# Mutating a nanobody against the RRM domain of tobacco eIF3B

The surface this nanobody covered had two parts: a helical stretch mixing lysines with hydrophobic side chains, and neighbouring loops carrying a tyrosine, a leucine and several charged residues. It belonged to the RRM domain of eukaryotic translation initiation factor 3 subunit B from Nicotiana tabacum.

Target sequence: NILVVDNLPVVPKEKFEKLEGVVRKIYSQLGVIKEDGLWMPVDPETHKTLGYCFIEYNTPQEAELSKEKTHGYKLDRSHIFAVNMFDD

Starting nanobody: QVQLQESGGGLVQAGGSLRLSCAVSGITVSDYVMYWYRQAPGKQRELVAIITAAGNTFYADSAKGRFTISRDNTKNTVYLQMDNLKPEDTAVYYCNAWTADDDYWGQGTQVTVSS

In silico complex, binder last:
């Protein structure tokens, strides 16, 4: 019940809140994200995001629907989401 | 040169409606995540609404059910329709165009809602 969302922008610390916020809003439309279920890793030295995140839903069915609906989603002119199930 | 110019603000009585426009030049609005923010005097700037490049819309809790963000790609313009306005909606409203590389802001338009 965990997705990996790839091809996210690599952003510095000051843009993190906006990026995480919009990603959370998109995926929350498709299912209930578990508490602390959205994790967007950053480089500990540069504090830039790494271009992907993990999203854990309450059910595998929500995760599957979300993958189906968001694979290929255009965030901006340069970033189209690539969404896969993490458990594989 | 990128310009975002907000218009359509003004004075309106509580319960009334206004439509704000954000006319954009120098970039294509459908390539950006477009935001409306507002800032009341002495308060922090707060999110009002989002429209993504894909066209999905999202709202702050304070705006849900009353405000509608939309986009006209042929006019390169983003709108905020504000209905059932309340005095607490009084603020300067800002349009913002955002990507990983770009963060452009308009100068804002004043909205004043009288009781």
């Amino acid at each position: 019940n965990i997705l990996v969302v790839d091809n996210l922008p690599v952003v510095p610390k000051e843009k993190f809140e906006k990026l995480e916020g919009v990603v959370r809003k998109i995926y929350s439309q498709l299912g209930v994200i578990k508490e602390d279920g959205l994790w967007m890793p950053v480089d500990p030295e540069t504090h830039k995001t790494l271009g992907y995140c993990f999203i854990e839903y309450n059910t595998p069915q929500e995760a599957e629907l979300s993958k189906e609906k968001t694979h290929g989603y255009k965030l901006d002119r340069s970033h189209i989401f690539a969404v896969n199930m993490f458990d594989d | 040169q990128v310009q975002l110019q907000e218009s359509g603000g003004g004075l309106v009585q509580a319960g009334g409606s206004l439509r704000l426009s954000c006319a954009v030049s120098g970039i294509t609005v459908s390539d950006y995540v477009m935001y409306w923010y507002r800032q009341a005097p002495g308060k922090q700037r707060e999110l009002v609404a989002i429209i993504t490049a894909a066209g999905n819309t999202f709202y702050a809790d304070s705006a849900k059910g009353r405000f509608t963000i939309s986009r006209d790609n042929t006019k390169n313009t983003v709108y905020l329709q504000m209905d059932n306005l309340k005095p607490e909606d009084t603020a300067v409203y800002y349009c913002n165009a955002w990507t990983a590389d770009d963060d452009y802001w308009g100068q804002g338009t004043q909205v004043t809602v009288s009781s």

All structures and binding changes described here were predicted by computation, not observed in experiments. Each variant added one mutation to the incumbent, the best design so far. Residues are numbered sequentially along each chain, without an antibody numbering scheme.

## 1. S to N at position 30

Mutating S to N at position 30, in CDR1, left predicted affinity about the same. Both side chains only grazed the target's K74, so there was probably little to gain or lose. The starting design remained the incumbent.

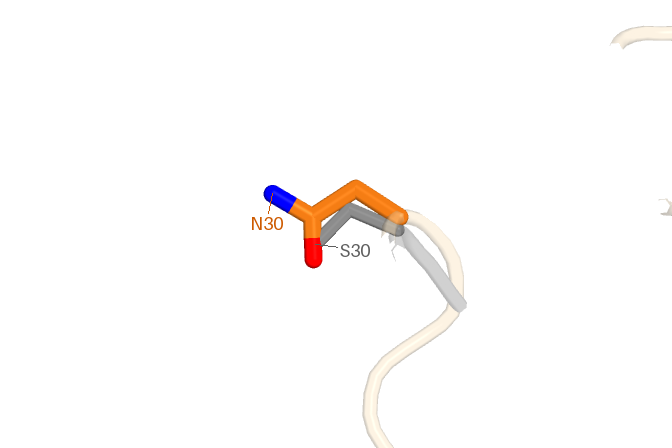
S to N at position 30, old side chain in gray and new in orange, with no target residue (blue in other close-ups) near enough to draw. Throughout, dashed lines are the polar contacts of just the one model drawn; the text follows the consensus of the predictions, so the two can differ.

## 2. D to K at position 31

The variant with D to K at position 31, in CDR1, underperformed in silico and was dropped. D31 had formed a salt bridge with the target's K74 and met R77 through packing and a backbone hydrogen bond. The variant could not be placed reliably, but repulsion from those two positive residues was a plausible cause.

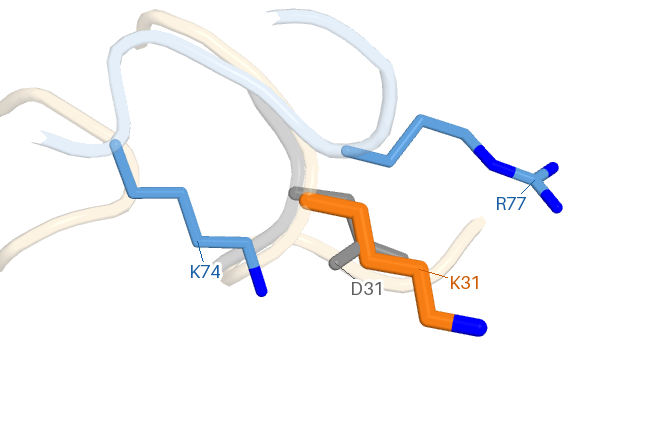
D to K at position 31, with the target's K74 and R77.

## 3. T to V at position 52

With T to V at position 52, in CDR2, predicted affinity held steady, and threonine stayed. Valine gave up a hydrogen bond to the target's Y73 and instead rested against Y73 and L75, while the binder's I50 and A53 gained contacts. The gains and the loss may have cancelled.

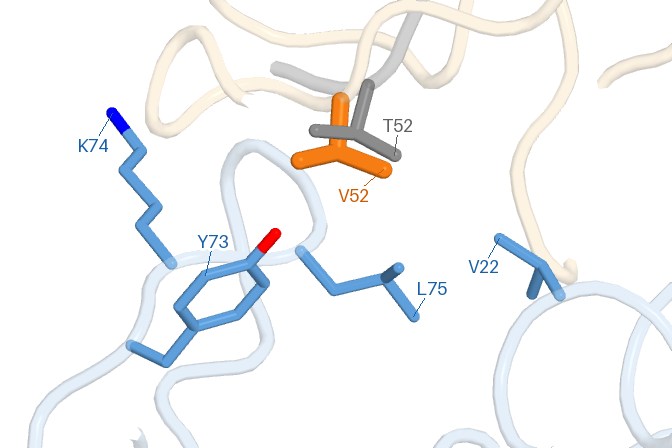
T to V at position 52, with the target's V22, Y73, K74 and L75.

## 4. F to W at position 58

F to W at position 58, in CDR2, roughly tied the incumbent in silico and was not kept. Phenylalanine had lain against the target's K25, I26 and Q29, whereas tryptophan missed I26. Other contacts appeared, but the binder's T52 and N56 lost their hydrogen bonds to the target's Y73.

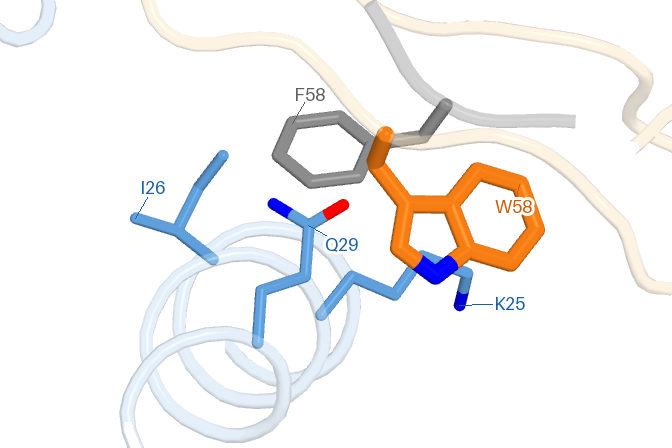
F to W at position 58, with the target's K25, I26 and Q29.

## 5. F to I at position 58

Changing F to I at position 58 decreased predicted affinity, so phenylalanine stayed. Isoleucine still touched the target's K25 and I26 but no longer Q29. Its side chain, branched close to the backbone, may have fitted this part of the helix poorly.

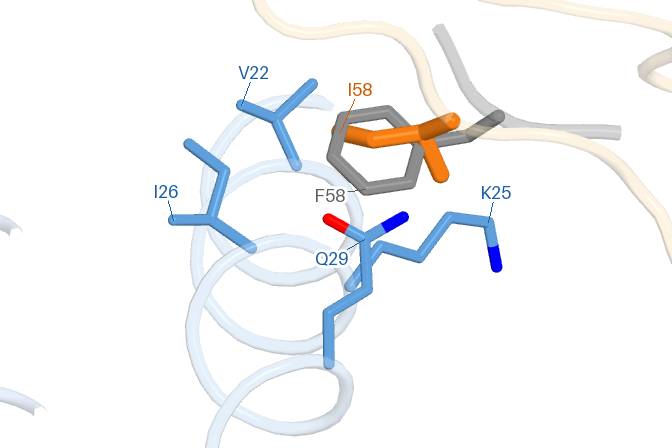
F to I at position 58, with the target's V22, K25, I26 and Q29.

## 6. N to R at position 96

After N to R at position 96, in CDR3, predicted affinity decreased sharply, and the mutation was discarded. Asparagine had hydrogen-bonded to the target's K18. No dependable pose emerged for the variant, though a long, positive arginine would probably crowd and repel that lysine.

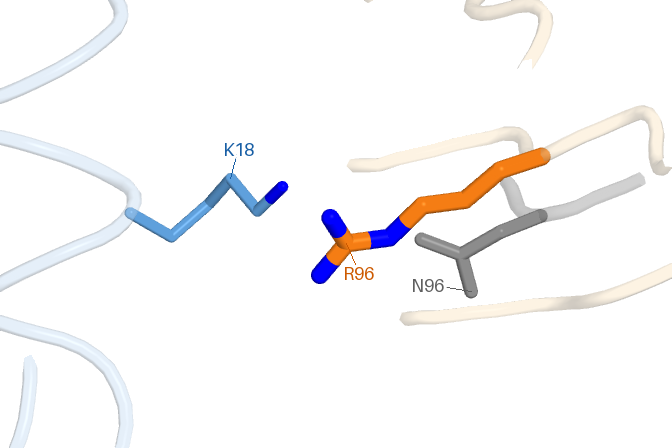
N to R at position 96, with the target's K18.

## 7. V to P at position 33

V to P at position 33, in CDR1, underperformed by a wide margin in silico and was rejected. Valine had made a hydrophobic contact with the target's L75. Proline may have distorted the local backbone, but the modelled complex was too uncertain to tell.

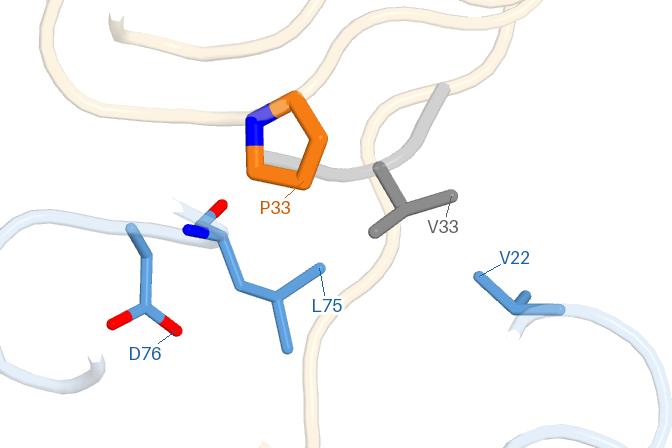
V to P at position 33, with the target's V22, L75 and D76.

## 8. D to W at position 31

Mutating D to W at position 31 made no clear difference to predicted affinity, and aspartate remained. Tryptophan lost the salt bridge to the target's K74 but kept the packing and backbone bond with R77. The bridge seemed dispensable, although new contacts from the binder's I50 and A53 may have compensated.

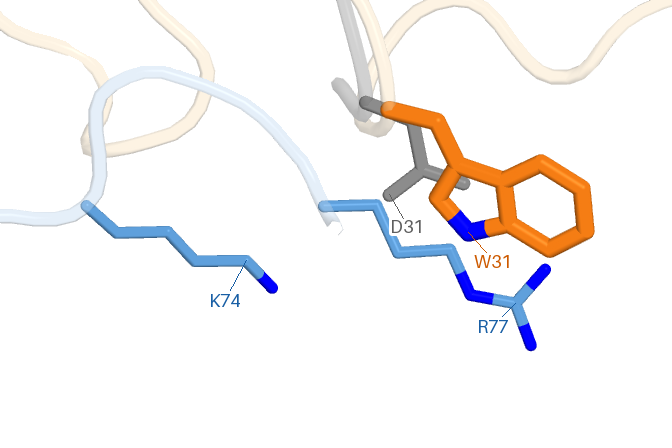
D to W at position 31, with the target's K74 and R77.

## 9. A to N at position 54

The variant with A to N at position 54, in CDR2, outperformed the starting design in silico and became the incumbent. Asparagine preserved alanine's contact with the target's Y73 and backbone bond to K74, and added packing against K74.

Elsewhere, the binder's A53 and D102 gained backbone hydrogen bonds to the target's L75 and K15, respectively, while D31 lost its salt bridge. The longer side chain may have seated CDR2 more snugly along the target loop.

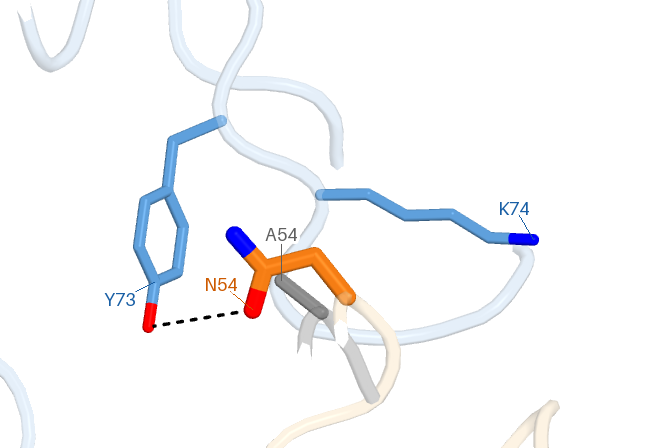
A to N at position 54, with the target's Y73 and K74.

## 10. T to P at position 57

With T to P at position 57, in CDR2, predicted affinity increased, and P57 joined N54 in the incumbent. Threonine had only brushed the target's Q29, and proline made no lasting contact in this variant. However, the backbone of the binder's Y59 gained a hydrogen bond to the target's K25, suggesting that proline held the segment in a useful shape.

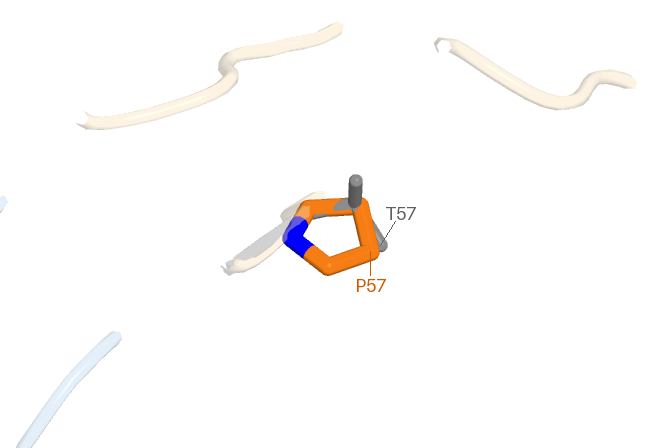
T to P at position 57, with no target residue close enough to draw.

## 11. Y to S at position 35

Y to S at position 35, in CDR1, greatly decreased predicted affinity and was dropped. Serine hydrogen-bonded to the target's K18, but both the binder's Y35 and Y37 had packed against that lysine, and those contacts vanished, as did Y59's new bond. A small polar group apparently could not replace aromatic rings along the lysine's carbon chain.

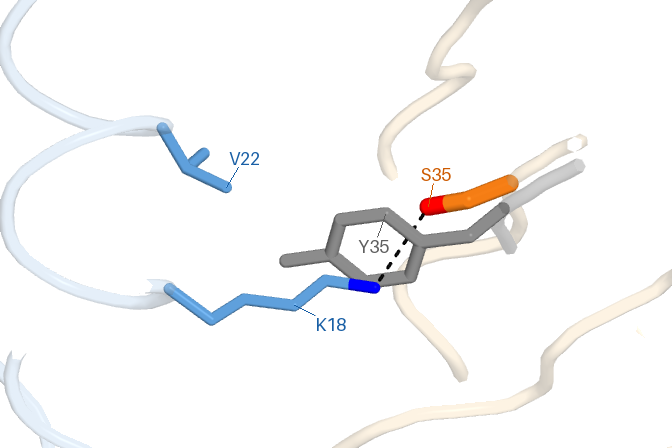
Y to S at position 35, with the target's K18 and V22.

## 12. D to E at position 31

Changing D to E at position 31 left predicted affinity essentially level, so the incumbent stood. Glutamate retained the contacts with the target's R77 and added a salt bridge to it. Such charge pairs compete with water, which may explain the lack of benefit.

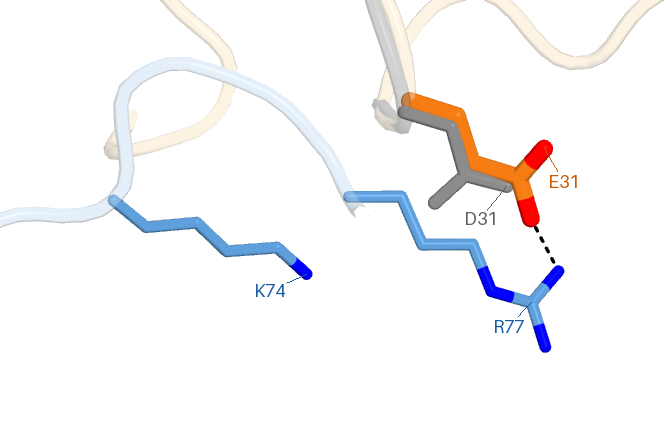
D to E at position 31, with the target's K74 and R77.

## 13. A to P at position 100

A to P at position 100, in CDR3, underperformed heavily in silico and was set aside. Proline kept alanine's backbone bond to the target's K15 and added packing against P9, V11 and H79. Yet the binder's T99 lost contact with the target's D76, and D102 lost its bond to K15. The rigid ring may have pulled its neighbours out of place.

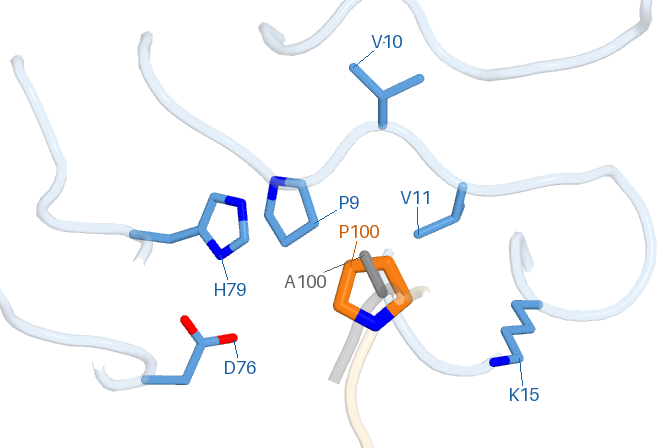
A to P at position 100, with target residues including P9, V11, K15, D76 and H79.

## 14. F to L at position 58

After F to L at position 58, predicted affinity increased greatly, giving a new incumbent. Leucine touched the target's K25, I26 and Q29, just as phenylalanine had. The binder's N56 gained a hydrogen bond to Q29, and its framework residue L47 reached K25.

The L47 contact had also appeared with tryptophan and isoleucine, so it could hardly explain the gain alone. Leucine may have fitted the helix best, though it was the only replacement tested alongside N54 and P57.

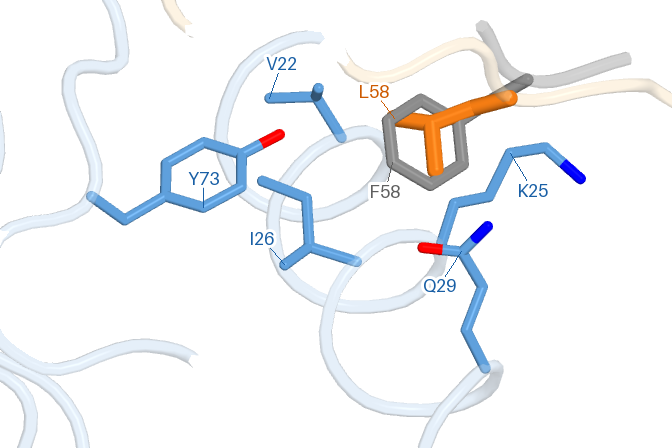
F to L at position 58, with the target's V22, K25, I26, Q29 and Y73.

## 15. D to S at position 103

Mutating D to S at position 103, in CDR3, brought a large decrease in predicted affinity, and aspartate stayed. It had formed a salt bridge with the target's K18, which serine scarcely reached. That lysine, flanked by aromatic rings, probably needed a negative partner.

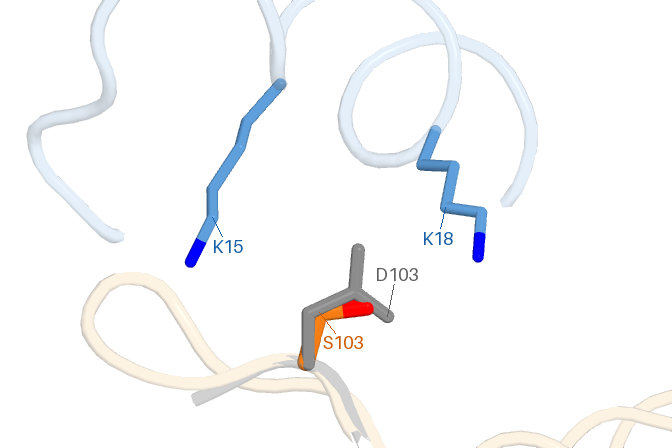
D to S at position 103, with the target's K15 and K18.

## 16. A to E at position 100

The variant with A to E at position 100 underperformed in silico and was not adopted. Glutamate traded alanine's backbone bond to the target's K15 for a hydrogen bond to S78. Despite new packing elsewhere, the binder's T99 lost its hold on the target's K15 and D76, suggesting that CDR3 had shifted unfavorably.

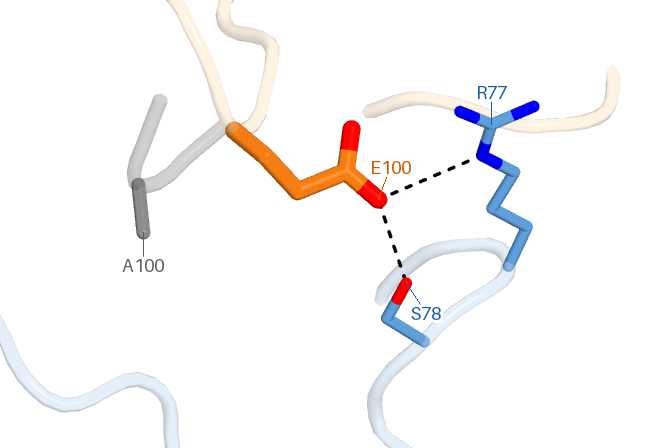
A to E at position 100, with the old binder laid onto the new pose beside the target's R77 and S78.

## What the predictions favored

The best design combined A to N at position 54, T to P at position 57 and F to L at position 58. It far outperformed the starting nanobody in silico, with a confidently modelled interface.

Final sequence: QVQLQESGGGLVQAGGSLRLSCAVSGITVSDYVMYWYRQAPGKQRELVAIITANGNPLYADSAKGRFTISRDNTKNTVYLQMDNLKPEDTAVYYCNAWTADDDYWGQGTQVTVSS

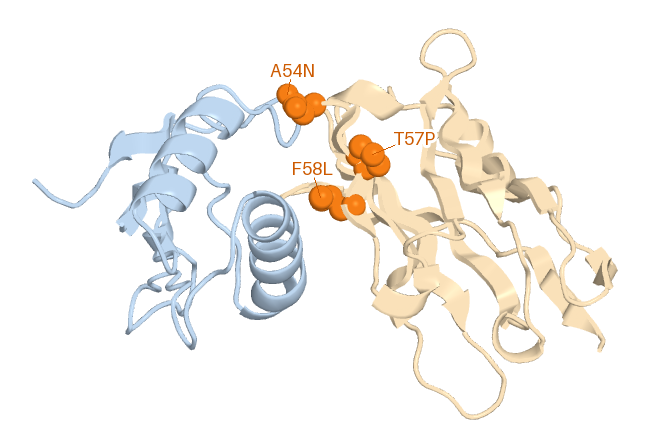
The final complex, with the target in pale blue, the binder in pale orange and the mutated side chains as orange spheres.

Around the target's K18, the predictions favored aromatic packing from the binder's Y35, Y37 and W98, a neutral hydrogen-bonding partner at 96 and a negative charge at 103. Further along the helix, they favored leucine at 58, preceded by proline. Against the target's Y73 to L75 segment, they preferred asparagine to alanine at 54, with hydrophobic V33 retained. Binder positions 30, 31 and 52 were more tolerant.

The changes to avoid, by these predictions, were positive charge at 31 or 96, serine at 35 or 103, isoleucine at 58, proline at 33, and proline or glutamate in place of the small alanine at 100.